# Side-chain swaps in a minibinder against a SnoaL-like domain-containing protein

The starting design is a 72-residue minibinder that lays two helices across the strands of its target, a SnoaL-like domain-containing protein. Every structure and binding outcome described here is computed, and none is measured.

Target sequence: MPATMDATALKALLQHTYFDNVDGARAEDAVKAFTPDVHWQHTQVWAHDGHDARHTDSLHGQDALHDFLAERVKQMQVIRITHHVDEVVTDGDRGAFRARVVGPDGSSKGFVGWVELRDGLLQRYIVMPEHPGA

Starting design: SDSFFLSFARSMVYMRKNYKFSFSASQIKFLLKKMKDEEDKEEFIEIIIKGLEEDDDDDDDDDEDILAVLGQ

Backbone model:
Amino acid sequence: MPATMDATALKALLQHTYFDNVDGARAEDAVKAFTPDVHWQHTQVWAHDGHDARHTDSLHGQDALHDFLAERVKQMQVIRITHHVDEVVTDGDRGAFRARVVGPDGSSKGFVGWVELRDGLLQRYIVMPEHPGA
Amino acid sequence: SDSFFLSFARSMVYMRKNYKFSFSASQIKFLLKKMKDEEDKEEFIEIIIKGLEEDDDDDDDDDEDILAVLGQ
Repeated sequence: MPATMDATALKALLQHTYFDNVDGARAEDAVKAFTPDVHWQHTQVWAHDGHDARHTDSLHGQDALHDFLAERVKQMQVIRITHHVDEVVTDGDRGAFRARVVGPDGSSKGFVGWVELRDGLLQRYIVMPEHPGA
Repeated sequence: SDSFFLSFARSMVYMRKNYKFSFSASQIKFLLKKMKDEEDKEEFIEIIIKGLEEDDDDDDDDDEDILAVLGQ
């Protein structure tokens, strides 16, 4: 059953329900942005030493995502990064977004995402690094 | 502006070429539908087509569907 969401509502779901809770190390709240059967895929935004292959995590289900995020947010509290959604577009039960991860020194790296919605929540979530073009 | 969509296209092509990533004709159709500037649409199409042509490991049958969405 498709869920329809306008761009403002999807931006709030991504920024406030998900990323703000990830950034605040509240994994149990962050997973509330997703359906119980979510398909969650994340390719890391940065490459180590410029030569490392980027790591991709692929998870299925809210419980798996919670356990992954709970471990990851502990590590992120030391790094002090934040996530910022810049643009969102939607059409029915699908959307795309552009975002940045920002470090404590103000440096940032961009990423883009594809989402599919069900019942007003994220059922499919795929993010990849924004390629700078050169 | 349409810069978001051009950046999205570059990211998808990069990920497909360098990692085990796939994108679908439906995703391409969605992105094109949201674009407003015809010159940017033409650039988007060129980015995707060039990315498909540069991929030496061409074992994804979705390429024909993607080309159809691009009007090829």

On the binder's first helix, Phe4 and Phe8 cover a target surface that includes Val89, Ala96, Val112 and Gly113, while binder Ser11, Met12 and Met15 gather around target Met128. Binder Phe21, in the following loop, also meets that methionine. On the second helix, Phe30 lies against target Val89 to Asp91, Arg94, Gly95 and Trp114, with binder Ser26, Gln27 and Lys34 alongside. Each trial alters the working design, meaning the best design so far, and is judged against it.

## 1. S1G

By the model's reckoning, the S1G variant binds about as well as the starting design. The binder's first residue only grazes target Glu87, whether it is serine or glycine, so its hydroxyl appears to add little. Ser1 stays.

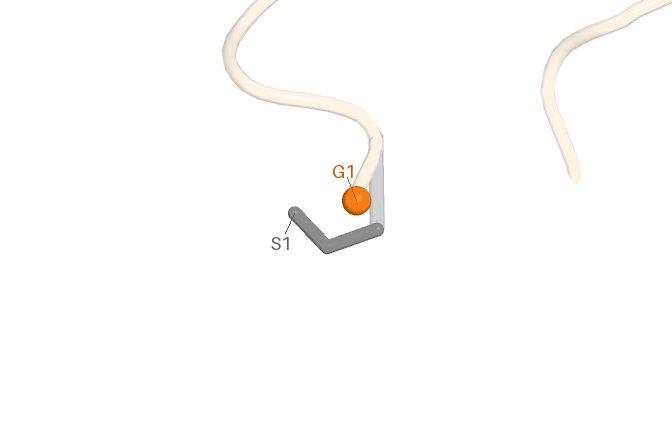
The S1G site, with no target residue near enough to draw; close-ups show the old side chain in gray, the new in orange and target residues in blue. In every panel, a dashed line is a polar contact in that particular model; a bond that most other predictions lack is treated as absent in the text.

## 2. F21E

Following F21E, the binder is predicted to hold the target more strongly. This loop position gives up its nonpolar contact with target Met128, and the glutamate forms a hydrogen bond with target Gln41. A polar side chain able to reach that amide may suit the location better than a ring does. F21E enters the working design.

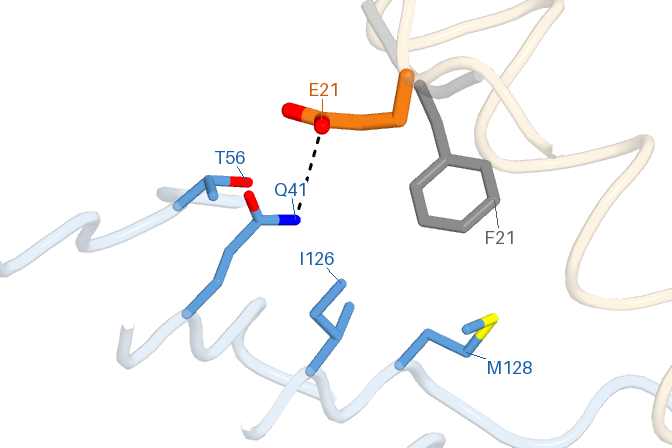
F21E with target Gln41, Thr56, Ile126 and Met128.

## 3. F4Y

The F4Y variant's computed affinity is lower than that of the working design. In the first helix, Phe4 rests against target Glu87, Ala96, Phe97, Arg98 and Val112, of which tyrosine keeps only Glu87 and Arg98. Hydrogen bonds from binder Ser7 to target Glu130 and from binder Ser11 to the target His131 backbone also disappear. The added hydroxyl probably fits poorly against the nonpolar part of this site, and the swap is dropped.

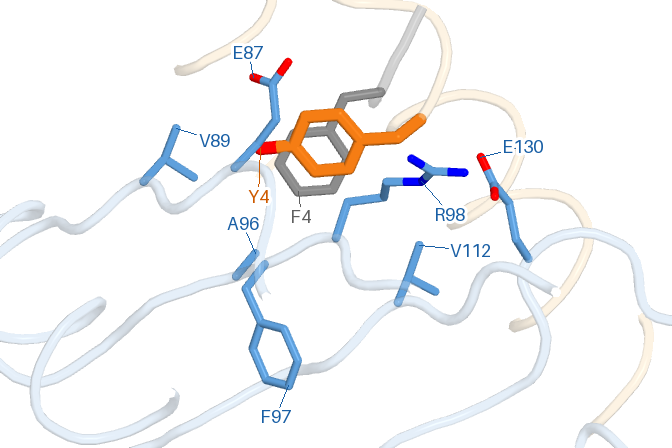
F4Y among target residues including Glu87, Ala96, Phe97, Arg98 and Val112.

## 4. F30D

The model makes the F30D variant a far weaker binder than the working design. Phe30 spreads from the second helix over target Val89, Gly95, Trp114 and their neighbours, and with aspartate there the binder cannot be placed reliably. Exchanging a broad ring for a small charged group, which is costly to bury, plausibly removes an anchor. Phe30 is retained.

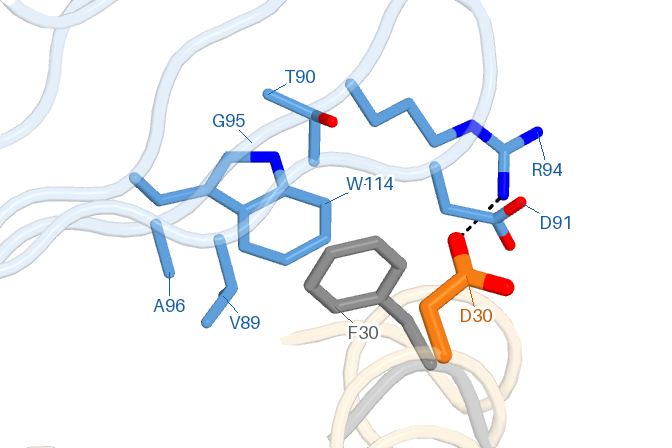
F30D with target Val89 to Asp91, Arg94 to Ala96 and Trp114.

## 5. F4H/F30Y

Following F4H/F30Y, binding is expected to be much weaker. Each helix has a well-packed phenylalanine replaced by a more polar ring, and no trustworthy arrangement of the complex emerges. Added polarity may disturb either site, but the damage cannot be assigned to one swap. Neither is kept.

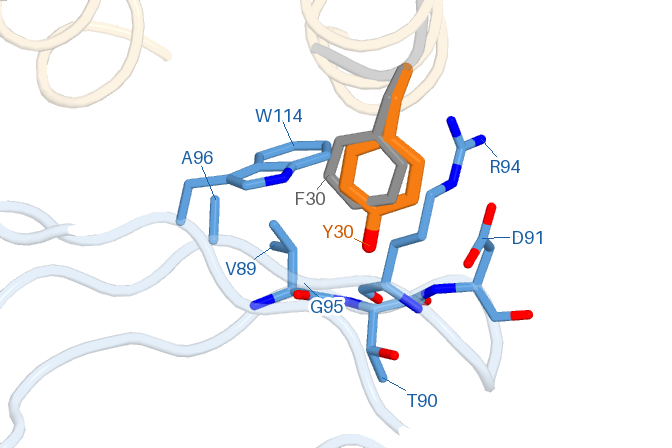
F30Y, with the variant laid onto the earlier design's pose, beside target residues including Val89, Arg94, Gly95 and Trp114.

## 6. R10F

Compared with the working design, the R10F variant has a lower predicted affinity. Arg10, in the first helix, touches Pro132 and Gly133 in the target's terminal loop, whereas phenylalanine touches His131, Gly133 and Ala134. Binder Met12 meanwhile parts from target Met128. Packing on a probably mobile tail may be poor compensation for that loss, and Arg10 remains.

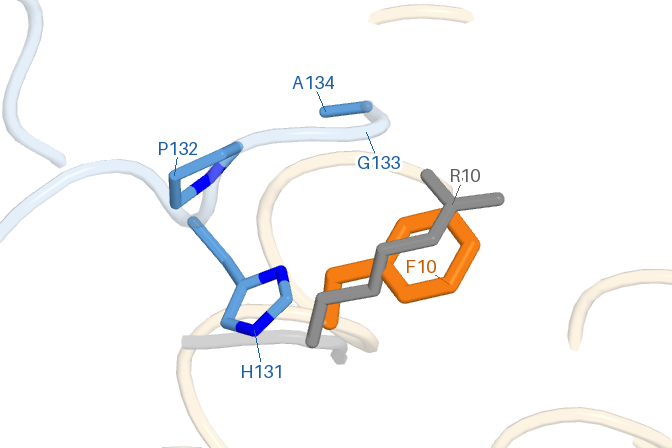
R10F beside target His131, Pro132, Gly133 and Ala134.

## 7. E21D/Q27H

By the model's estimate, E21D/Q27H gives a weaker binder. In the binder's loop, the shorter Asp21 loses the hydrogen bond to target Gln41 and finds no lasting partner. In the second helix, His27 preserves glutamine's contact with target Trp114 and adds a hydrogen bond to it. Binder Met12 again leaves target Met128. Lost reach at position 21 is a possible cause, though the swaps are not tested separately. Both are discarded.

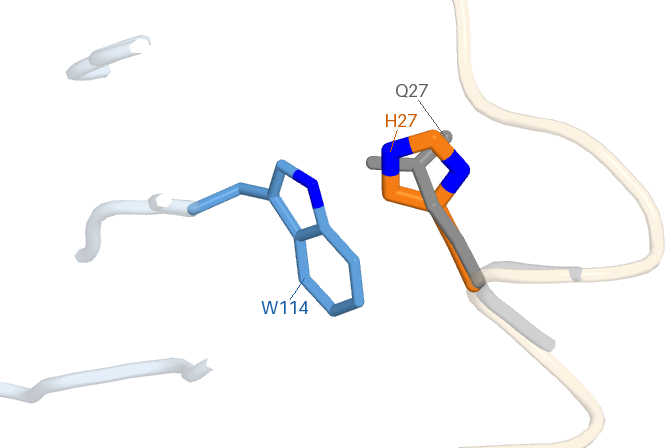
Q27H next to target Trp114.

## 8. F8L

After F8L, the binder grips the target more weakly in the model. Phe8 extends from the first helix to target Ala96, Val112, Gly113 and Met128, but leucine reaches only Val112, and binder Met12 also loses target Met128. The target's small alanine and glycine seem to leave room that a flat ring fills better than a branched chain. Phe8 stays.

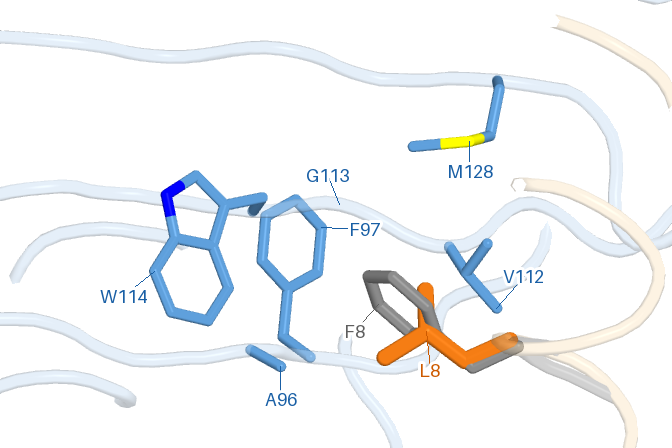
F8L with target Ala96, Phe97, Val112, Gly113, Trp114 and Met128.

## 9. F8V

The F8V variant's expected affinity is far below that of the working design. Valine likewise retains only target Val112, and now binder Ser11 also loses its hydrogen bond to the target His131 backbone. New polar links, from binder Tyr19 to target Thr56 and binder Glu21 to target Arg124, do not make up the difference. The decline from phenylalanine through leucine to valine suggests that position 8 needs bulk. The swap is set aside.

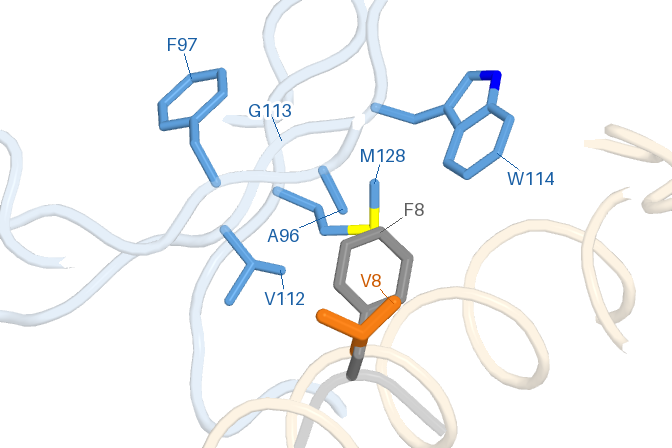
F8V with target Ala96, Phe97, Val112, Gly113, Trp114 and Met128.

## 10. S26E

As modelled, the S26E variant is a stronger binder than the working design. Ser26, on the second helix, hydrogen-bonds to target Arg94. Glutamate forms a salt bridge with that arginine and lies against both it and target Trp114, while binder Lys33 gains a salt bridge to target Asp91. These gains apparently outweigh the nearby negative charge of target Glu116. S26E is carried forward with F21E.

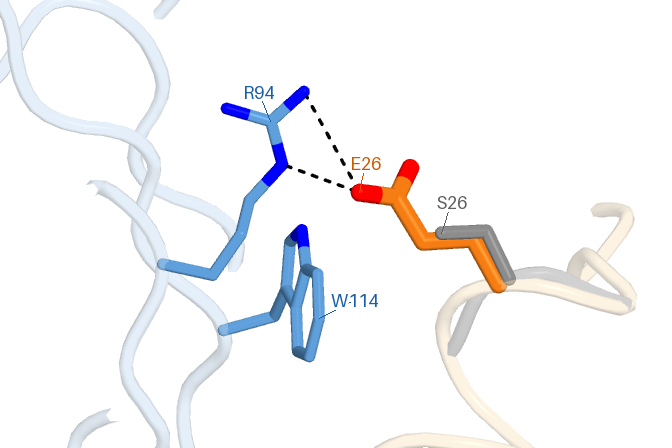
S26E with target Arg94 and Trp114.

## 11. S11A

Following S11A, predicted binding is weaker. Alanine preserves this first-helix position's contact with target Met128, but it lacks the hydroxyl through which serine bonds to the backbone of target Pro129 and His131. Binder Arg10 also loses touch with His131. The serine probably helps to pin this target loop, and it is retained.

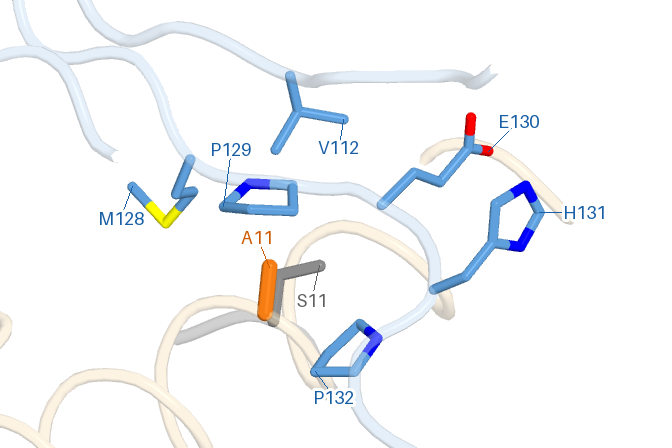
S11A with target Val112 and Met128 to Pro132.

## 12. Q27L

The computed affinity of the Q27L variant is lower than the working design's. Both glutamine and leucine lean from the second helix onto target Trp114, so the local contact does not explain the result. Elsewhere, binder Glu21 loses target Gln41 and binder Phe5 loses target Val89, while new contacts include a salt bridge from binder Glu26 to target Arg124. This may reflect a less favorable seating of the whole binder. Gln27 remains.

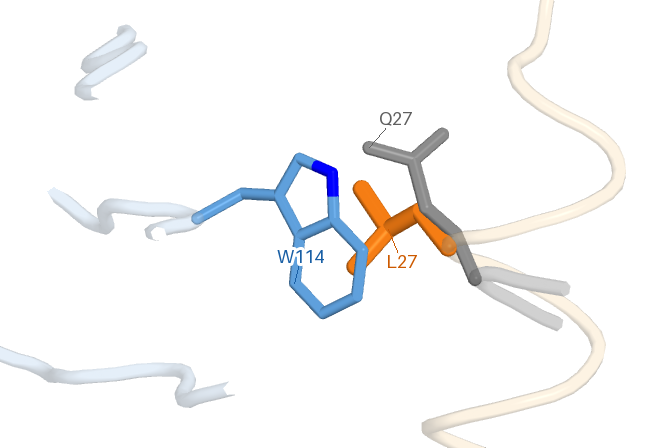
Q27L next to target Trp114.

## 13. M15E

By the model's reckoning, the M15E variant is about as good a binder as the working design. Met15, in the first helix, contacts target Thr43 and Met128. Glutamate keeps Met128 and trades Thr43 for a salt bridge to target Arg54 and a hydrogen bond to target His131. The cost of stripping water from the carboxylate may cancel those gains. The swap is not adopted.

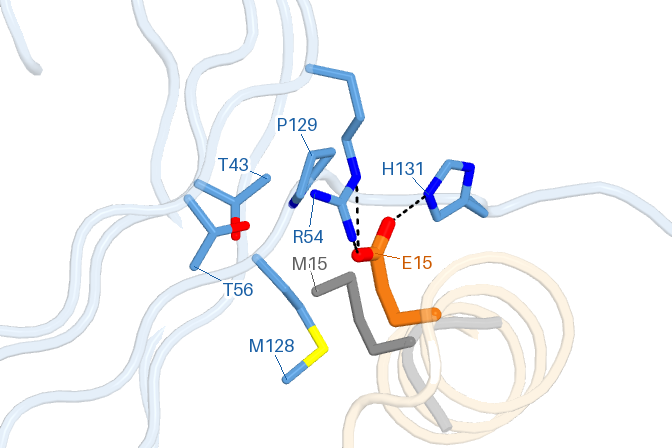
M15E with target Thr43, Arg54, Thr56, Met128, Pro129 and His131.

## 14. F4L/E21Q

Following F4L/E21Q, the binder is expected to bind more strongly. Leu4 keeps the first helix in contact with target Glu87, Phe97 and Arg98 but relinquishes Val89, Ala96 and Val112, and the backbone of binder Asp2 gains a hydrogen bond to target Arg98. In the loop, Gln21 replaces the hydrogen bond to target Gln41 with faint contacts to Gln41, Thr43, Thr56 and Ile126.

A smaller nonpolar residue might let the start of the helix settle better, but the contacts offer no clear explanation, and neither swap can be credited alone. Both join the working design.

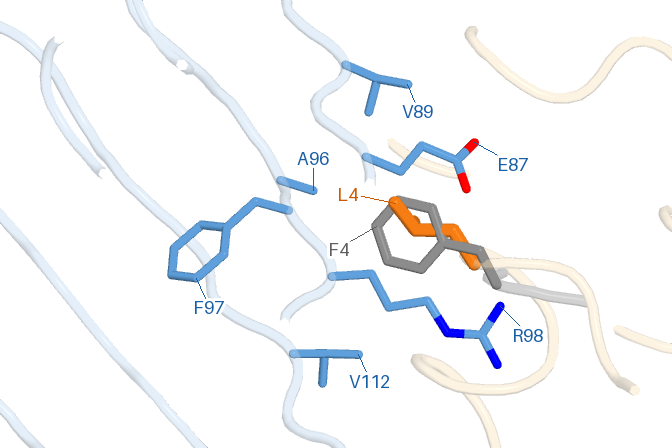
F4L with target Glu87, Val89, Ala96, Phe97, Arg98 and Val112.

## 15. M15E/D56E

The predicted affinity of M15E/D56E roughly matches that of the new working design. Glu15 gives up methionine's contacts with target Thr43 and Pro129 and again pairs with target Arg54 and His131, while binder Gln21 gains a hydrogen bond to target Gln41. Binder position 56, in a loop, has no persistent contact with the target as either acid. The exchange of packing for polar bonds looks even, and neither swap is kept.

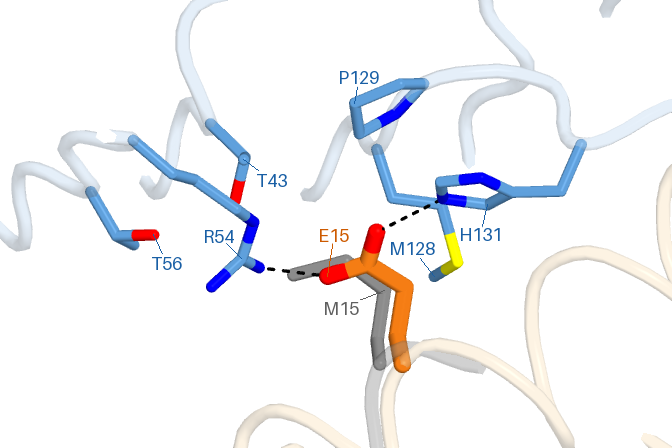
M15E in the M15E/D56E variant, with target residues including Thr43, Arg54, Met128 and His131.

## 16. M15E/G71S

The model puts the M15E/G71S variant about level with the working design. Position 71, in the binder's terminal loop, does not steadily engage the target as glycine or serine. Glu15 repeats its bonds to target Arg54 and His131 in place of the Thr43 and Pro129 contacts, and here also rests against the histidine, without evident benefit. The working design is unchanged.

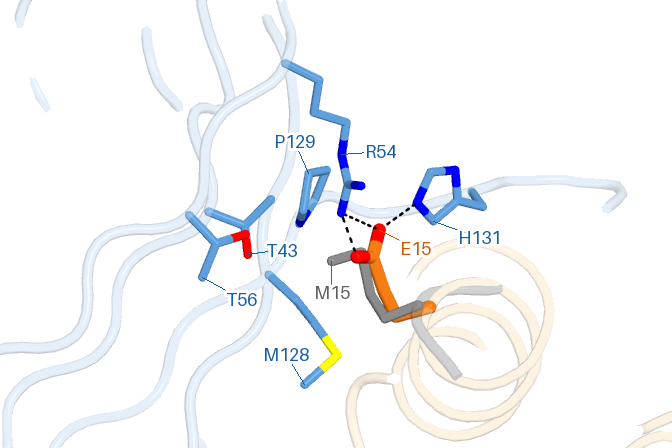
M15E in the M15E/G71S variant, with target residues including Arg54, Met128, Pro129 and His131.

## 17. M15E

Following M15E alone, now in the design carrying Leu4 and Gln21, computed binding is about as strong as before. Glutamate again keeps target Met128, loses Thr43 and Pro129, and bonds to Arg54 and His131, and binder Gln21 again bonds to target Gln41. This suggests that D56E and G71S were not masking a benefit from M15E. Met15 stays.

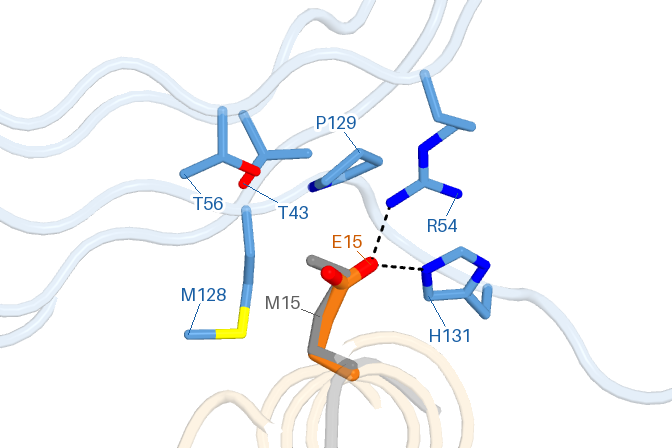
M15E alone, with target Thr43, Arg54, Thr56, Met128, Pro129 and His131.

## The final design and what the target favors

The best design overall comes from trial 14 and differs from the start by F4L/F21Q/S26E. It is predicted to bind far better than the starting design, and its interface is modelled with confidence.

Final design: SDSLFLSFARSMVYMRKNYKQSFSAEQIKFLLKKMKDEEDKEEFIEIIIKGLEEDDDDDDDDDEDILAVLGQ

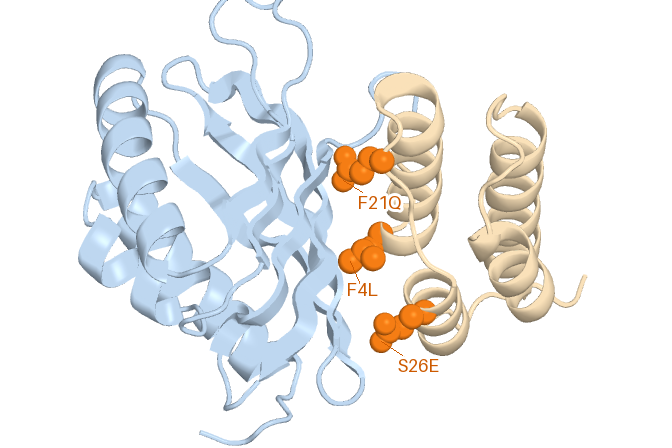
The whole final complex, with the target in pale blue, the binder in pale orange and the side chains changed by F4L/F21Q/S26E as orange spheres.

The predictions favor an interface carried by a phenylalanine on each helix: binder Phe8 over target Ala96, Val112, Gly113 and Trp114, and binder Phe30 over the stretch around target Val89 and Gly95. Binder position 4 appears to prefer a nonpolar side chain, with leucine serving well when accompanied by Gln21.

Around this core, the predictions favor well-placed polar groups. Binder Ser11 bonds to the backbone of the target's terminal loop, binder Glu26 and Lys33 pair with target Arg94 and Asp91 respectively, and glutamine does better than leucine at binder position 27, against target Trp114. A long polar side chain, glutamate or glutamine, suits binder position 21. Position 15 accepts methionine or glutamate, and the swaps tried at positions 1, 56 and 71 make little difference.

The binder changes that the predictions disfavor are smaller side chains at position 8, aspartate at 30, tyrosine at 4, phenylalanine at 10 and loss of the hydroxyl at 11, along with the pairs F4H/F30Y and E21D/Q27H. An added salt bridge is no guarantee of tighter predicted binding, and the designs that fare best keep both central rings in place.